Scientist: The target is the sulfurtransferase TusA from Moraxellaceae: MSQNTEQADKQTYEQTPNHTLDTKGLICPEPVMLLHKTIRKAAGGECIEVLATDPATTRDIPNFCRHLGHTLSLEQTLEDGSYRYLIIKKN

The starting nanobody, numbered sequentially along its chain, is: QVKLEESGGGLVQAGRSLRLSCAASEHLDSMAFFGWFRQAPGKERESVAVIMLDGGFTSYADSVKGRFTISRDNAKKTLYLQMNSLKPEDTAVYYCAALSEDGYDEISWGQGTQVTVSS

Here is the predicted structure of the unmutated complex.
């Protein structure tokens, strides 16, 4: 079984963002309002990076993705306490 | 660019209700979403309620859930915020905001309407 050669491409699960949306300093629901605008510009399958500081985004962005059918491929808290999300627009 | 004008603010006793209106210069169907925001003296502006007209998604700040309701009337080009069980901490200038679907607009803001809740 030679499945191990495919495991070396670990960067493929974190797609390079096609769009970056910086919402640091903004609060609910403004980050989701701007995310919706950015999503409408994107093509299906494109990756949107969202940067945020509002803890409400940890609830609102996953709910946005689930409601509209997009994939939340990354949700992380950065060392400075801010949040980073990668979202893949549904085809 | 859409123009927004808030109305319906005023002085009201705690526990009572108030309804805010936001008149838009364009049809609501051309907006990606609307929102209500508020700013109390000495504080940063905070979101209160958002409705995404395209997807029907509604989100509320935790502090107003169960008490405030955002709604719209397309024929009147008007967004509403029904505010029930008002508390002194709801005292603020309330702003309407909108984002157009065409993708080139900035968020449009109204001039604000004062809501004051006395105990």
């Amino acid at each position: 079984m030679s499945q191990n050669t495919e495991q070396a491409d670990k960067q493929t699960y974190e797609q390079t963002p096609n769009h970056t949306l910086d919402t640091k300093g903004l609060i609910c629901p403004e980050p989701v309002m701007l995310l919706h605008k950015t999503i409408r510009k994107a093509a299906g399958g494109e990756c949107i990076e969202v940067l945020a500081t509002d803890p409400a985004t940890t609830r609102d962005i996953p709910n946005f993705c689930r409601h509209l059918g997009h994939t939340l491929s990354l949700e992380q808290t950065l060392e400075d306490g801010s949040y980073r999300y990668l979202i893949i627009k549904k085809n | 660019q859409v123009k927004l004008e808030e109305s319906g603010g005023g002085l009201v006793q705690a526990g009572r209700s108030l309804r805010l209106s936001c008149a838009a210069s364009e049809h609501l169907d051309s907006m990606a979403f609307f929102g209500w925001f508020r700013q109390a003296p000495g504080k940063e502006r905070e979101s209160v309620a958002v409705i995404m007209l395209d997807g029907g998604f509604t989100s509320y700040a935790d502090s107003v859930k169960g008490r405030f309701t955002i709604s719209r009337d397309n024929a009147k080009k008007t967004l509403y915020l029904q505010m029930n069980s008002l508390k002194p901490e709801d005292t603020a200038v309330y702003y309407c905001a909108a984002l157009s679907e065409d993708g080139y607009d900035e968020i449009s803001w109204g001039q604000g309407t004062q809501v004051t809740v006395s105990s």

Colleague: Every structure and binding outcome we discuss is a computed prediction, with no measurement behind it.

Scientist: Consider changing the binder's Phe33 to Tyr, Asp54 to Trp, Phe57 to Leu and Tyr104 to Arg. Does that raise, lower or preserve predicted binding?

Colleague: It roughly preserves it. The changes span all three binding loops, but neither design has a reliable placement on the target, so there are no contacts to compare. The starting design remains our template, the best so far.

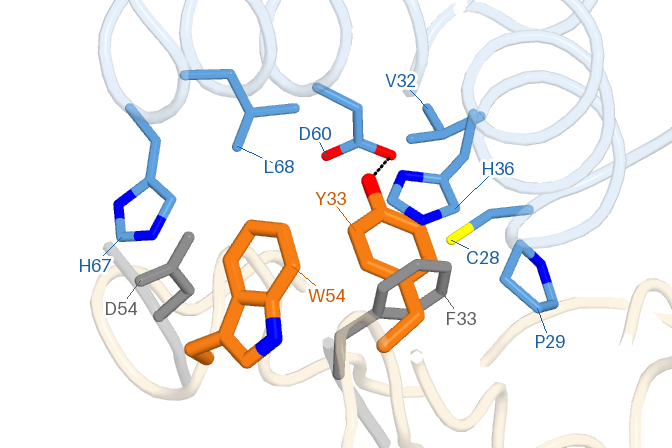
Binder Phe33 to Tyr and Asp54 to Trp, with the old binder overlaid on the new pose, showing old side chains in gray, new ones in orange and target residues, including Val32, His36 and His67, in blue. Dashes in these pictures mark polar contacts in a single prediction; a bond that most other predictions lack is treated as absent in the text.

Scientist: How would you characterise the impact of Met52 to Gln with Leu99 to Glu on the bound state?

Colleague: The modelled bound state is destabilised. Hydrophobic side chains in CDR2 and CDR3 become polar, which could remove useful packing surface, but without a dependable pose that is only a guess.

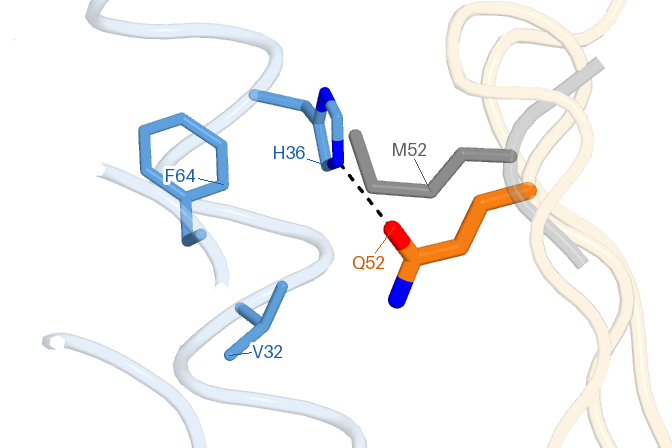
Binder Met52 to Gln, with target Val32, His36 and Phe64.

Scientist: Does the variant with Phe33 to Asn and Asp54 to Trp bind more tightly or more loosely than the template?

Colleague: More loosely, by prediction. CDR1 trades an aromatic ring for a small amide, while CDR2 trades a charge for a bulky ring. The pose stays uncertain, so contacts cannot explain the loss.

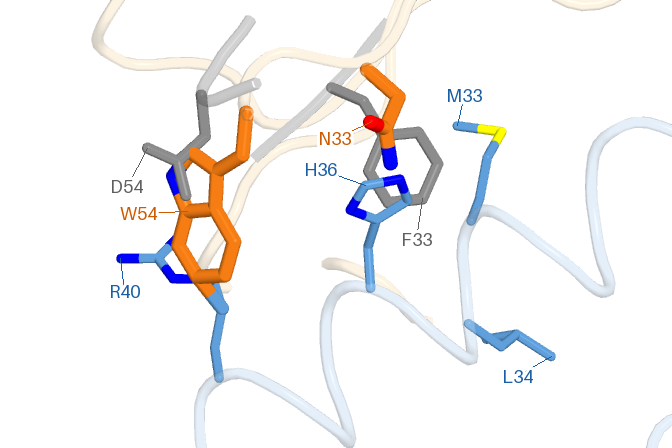
Binder Phe33 to Asn and Asp54 to Trp, with target Met33, Leu34, His36 and Arg40.

Scientist: Is Val50 to Ala with Asp105 to Asn predicted to be an improvement?

Colleague: No, a step backward. A CDR2 side chain shrinks and CDR3 loses a negative charge, again with no trustworthy pose to show which matters.

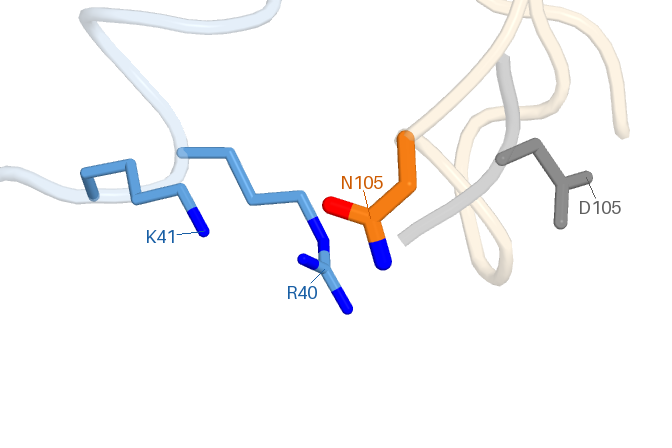
Binder Asp105 to Asn, with the old binder overlaid on the new pose, near target Arg40 and Lys41.

Scientist: Pick the word for binding after Asp54 to Glu and Asp105 to Asn: stronger or weaker?

Colleague: Weaker, in the prediction, and the placement is still unresolved. Both variants carrying Asn105 fall behind, but each has another change, so Asn105 cannot take the blame alone.

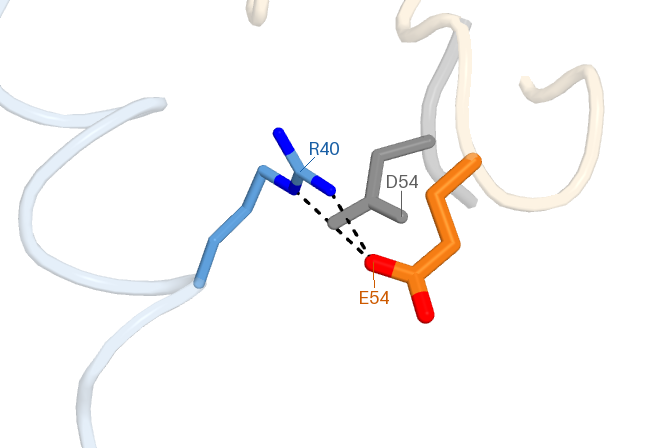
Binder Asp54 to Glu, with the old binder overlaid on the new pose, near target Arg40.

Scientist: Do Phe33 to Tyr, Met52 to Ser, Asp54 to Glu and Gly103 to Arg together impair binding?

Colleague: Yes, predicted binding is impaired. CDR2 loses a hydrophobic side chain and CDR3 swaps a flexible glycine for a large charged residue, but no reliable pose emerges to reveal the cause.

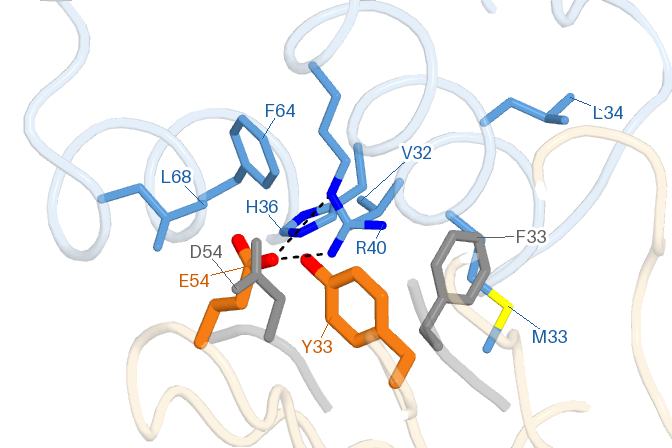
Binder Phe33 to Tyr and Asp54 to Glu, with target residues including Met33, His36, Arg40 and Leu68.

Scientist: Consider Phe33 to Ile with Asp54 to Glu. Does that raise, lower or preserve binding?

Colleague: It raises predicted binding, and a credible pose appears where there was none. The binder's Ile33, in CDR1, rests against the target's helical Met33 and His36. Its Glu54, in CDR2, lies against target Leu68 and forms a salt bridge with target Lys90.

Plausibly, the compact isoleucine fits the helix better than a ring, and glutamate's extra carbon helps it reach the lysine. Glu54 also appears in variants that fare worse, and Ile33 is never tested alone, so the credit belongs to the pair. This becomes the template.

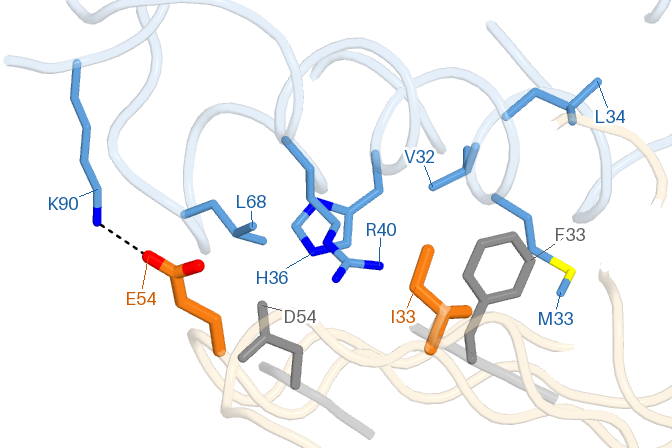
Binder Phe33 to Ile and Asp54 to Glu, with target residues including Met33, His36, Leu68 and Lys90.

Scientist: What is the impact on the bound state of Ile33 to Thr, Gly55 to Ala, Gly56 to Ser and Phe57 to Met?

Colleague: It is predicted to be destabilised, and the pose becomes uncertain. In the template, binder Phe57 in CDR2 nestles against target Val32, Asn63, Phe64 and His67, while both glycines graze that histidine. Losing the ring, making binder position 33 more polar or restricting the glycine-rich turn could each contribute.

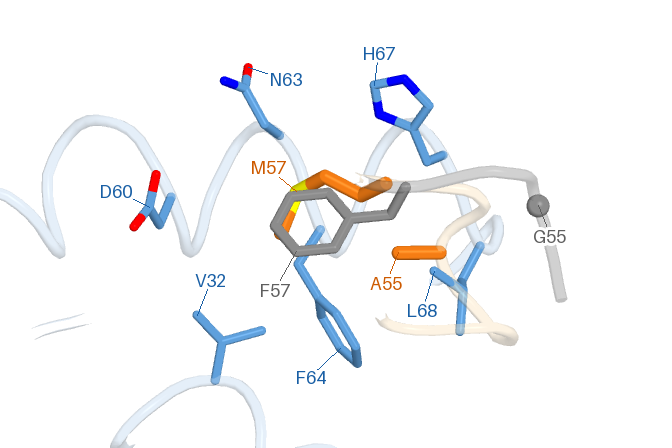
Binder Phe57 to Met and Gly55 to Ala, overlaid on the template's pose, with target residues including Asn63, Phe64 and His67.

Scientist: With Phe57 to Thr and Asp105 to Gln, is binding tighter or looser?

Colleague: Much looser, according to the prediction, with no dependable pose left. Binder Asp105 only brushes target Lys37 in the template, whereas Phe57 covers a broad patch. I suspect threonine is too small to replace the ring, though the lost charge may matter too.

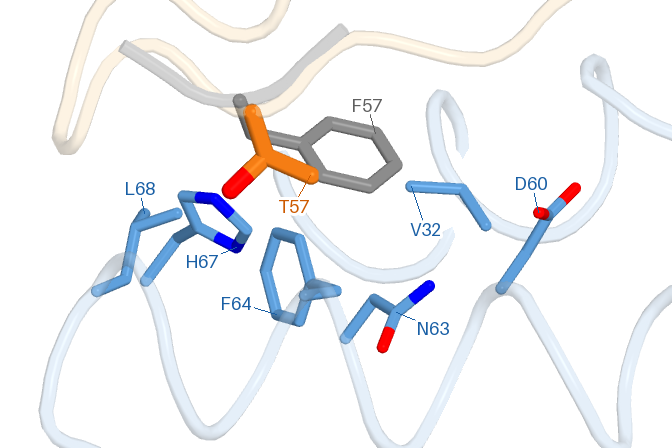
Binder Phe57 to Thr, overlaid on the template's pose, with target residues including Val32, Phe64 and His67.

Scientist: Is Glu54 to Ala with Phe57 to Glu expected to improve on the template?

Colleague: No, it is a setback, and the placement is no longer clear. Alanine cannot form the salt bridge to target Lys90, and glutamate puts a charge where the ring met target Val32 and Phe64. Either could account for it.

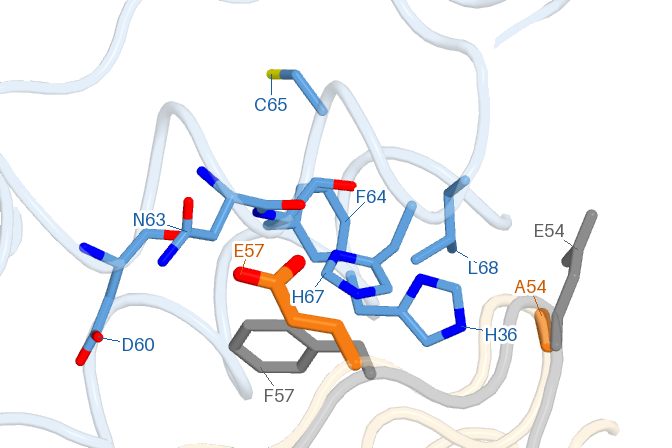
Binder Phe57 to Glu and Glu54 to Ala, overlaid on the template's pose, with target residues including His36, Phe64 and Leu68.

Scientist: Leu99 to Pro with Asp105 to Glu: stronger or weaker?

Colleague: Predicted binding is weaker, and the pose is unreliable. The template's Leu99 leans on target Met33 and Lys37. Proline has less reach and constrains the backbone, so it may reshape CDR3, although the longer acid at binder position 105 cannot be ruled out.

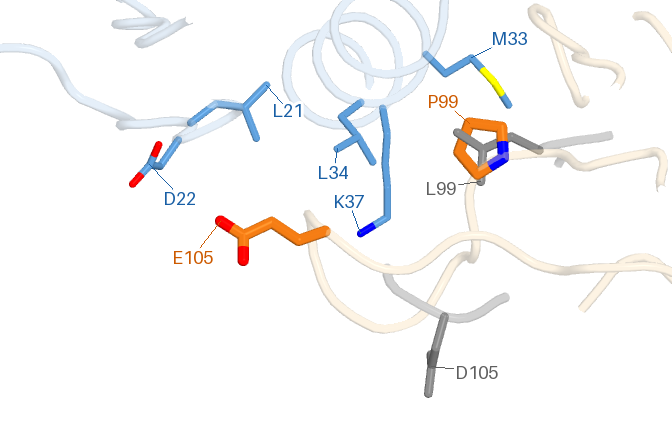
Binder Leu99 to Pro and Asp105 to Glu, with target residues including Met33, Leu34 and Lys37.

Scientist: Do Asp29 to Glu, Ser59 to Thr, Leu99 to Met and Ser100 to Ala impair binding?

Colleague: Yes, modelled binding suffers, and the pose turns doubtful. In the template, Asp29 has no lasting target contact and Ser100 just grazes target Arg40. Binder Ser59, however, hydrogen-bonds to target Asp60, and Leu99 packs on the target helix. Threonine's added methyl or methionine's different shape might disturb those fits.

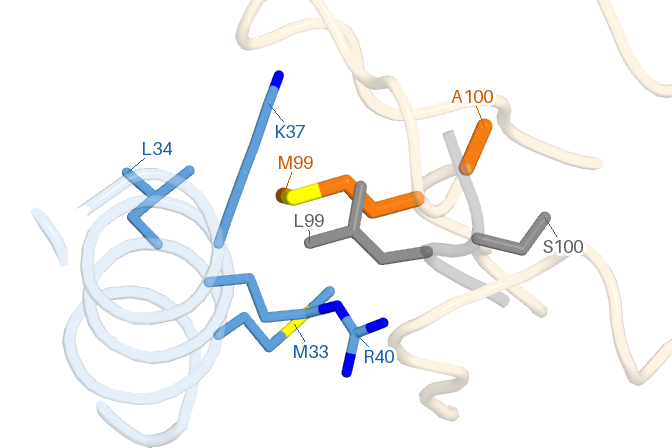
Binder Leu99 to Met and Ser100 to Ala, with target Met33, Leu34, Lys37 and Arg40.

Scientist: Consider Met31 to Tyr with Leu53 to Val. Does binding rise, fall or hold?

Colleague: It is predicted to fall, and the pose loses its definition. Neither original residue, in CDR1 and CDR2 respectively, touches the target consistently, so the contacts leave this unexplained.

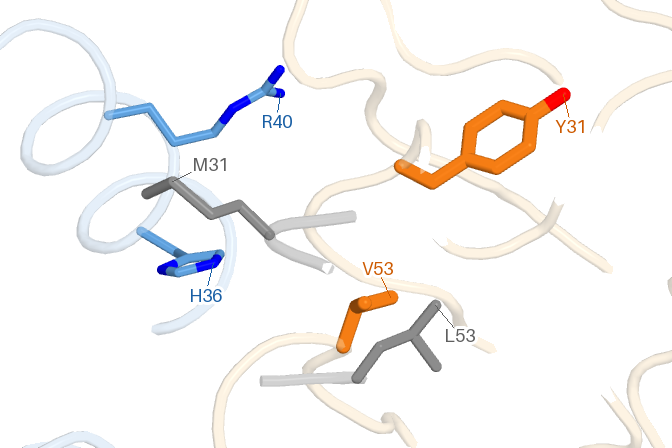
Binder Met31 to Tyr and Leu53 to Val, overlaid on the template's pose, with target His36 and Arg40.

Scientist: How would you characterise the impact of Met52 to Ile with Ile107 to Leu?

Colleague: The computed bound state is greatly stabilised. Binder Ile52 keeps methionine's packing against target His36 and Phe64 but gives up target Val32. In CDR3, Leu107 reaches target Met33, whereas Ile107 had no regular contact.

The surroundings shift as well. Binder Glu54 now also lies against target His36, and binder Glu101 and Asp105 gain backbone hydrogen bonds with target Arg40 and Lys37, respectively. Binder Leu99 leaves target Met33, and binder Gly103 loses its backbone hydrogen bond with target Lys37. Both changes keep hydrophobic character, so I infer a better fit of shapes, without knowing which contributes more. This is the new template.

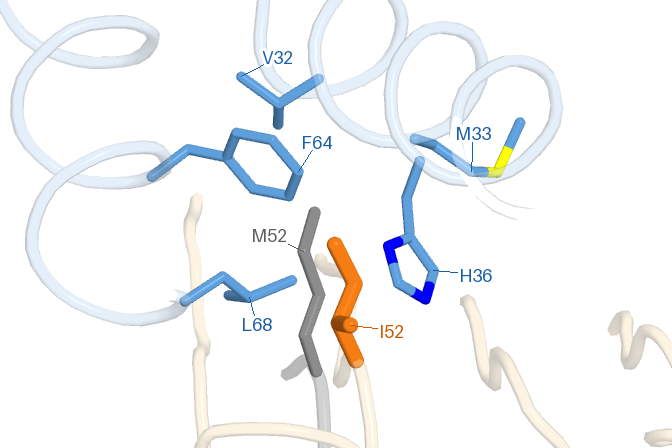
Binder Met52 to Ile, with target residues including Val32, His36 and Phe64.

Scientist: Does the variant with Asp29 to Glu, Leu53 to Val, Gly56 to Asp and Ser100 to Lys bind more tightly or more loosely?

Colleague: More tightly, by prediction. Binder positions 29, 53 and 56 make no persistent target contact before or after. Lys100 forms a backbone hydrogen bond with target Arg40, which serine only skimmed, though that need not involve lysine's charge. In the binder's framework, Phe37 gains packing against target Glu30, and Ser47 a hydrogen bond to the backbone of target Ile27. Binder Asp105 loses its bond with target Lys37.

The binder may be settling slightly differently, but no single change is isolated. All four carry forward into the template.

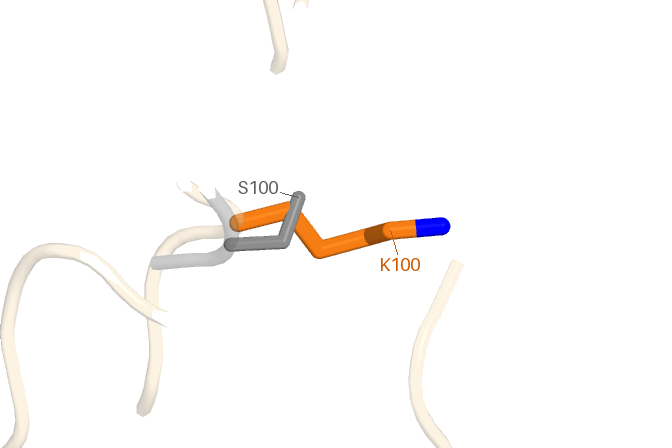
Binder Ser100 to Lys, with no target residue near enough to be drawn.

Scientist: Is Ile33 to Val with Phe57 to Met predicted to be an improvement?

Colleague: No, a step backward. Binder Val33 keeps target Met33 but loses target His36. Binder Met57 keeps target Phe64 and His67, but loses the ring's contacts with target Asn63 and Leu68. Binder Asp105 regains its backbone bond with target Lys37, yet the smaller side chains seem to leave too much surface uncovered. The template stands.

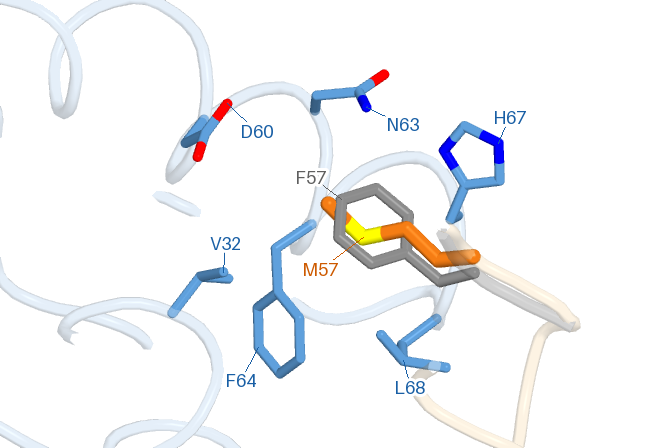
Binder Phe57 to Met, with target residues including Asn63, Phe64, His67 and Leu68.

Scientist: Which design comes out best overall?

Colleague: The one carrying Glu29, Ile33, Ile52, Val53, Glu54, Asp56, Lys100 and Leu107. It has a confident modelled interface and is predicted to bind far better than the start: QVKLEESGGGLVQAGRSLRLSCAASEHLESMAIFGWFRQAPGKERESVAVIIVEGDFTSYADSVKGRFTISRDNAKKTLYLQMNSLKPEDTAVYYCAALKEDGYDELSWGQGTQVTVSS

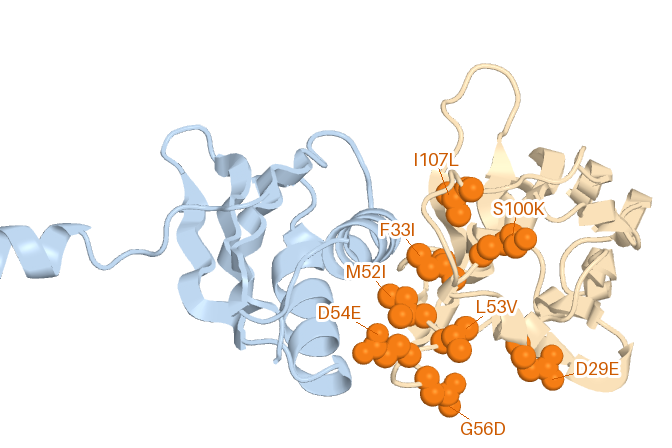
The final complex, with the target in pale blue, the binder in pale orange and side chains that differ from the start as orange spheres.

Scientist: What does this target want from a binder?

Colleague: The predictions favor well-fitted hydrophobic side chains against its helices. Binder Ile33, Phe37, Val50 and Leu107 gather around target Met33, Ile52 meets target His36 and Phe64, and Leu99 rests on target Lys37. Binder position 57 appears to want a broad ring against target Asn63, Phe64, His67 and Leu68.

Around that core, they favor matched polar partners. Binder Glu54, Asp62 and Glu101 form salt bridges with target Lys90, Arg59 and Arg40, respectively. Binder Ser59 hydrogen-bonds to target Asp60, and Ser47 to the target backbone at Ile27 and Glu30.

They argue against replacing binder Phe57, shrinking Ile33, or putting polar residues or proline into the hydrophobic positions. Because these changes always come in combination, those cautions remain inferences.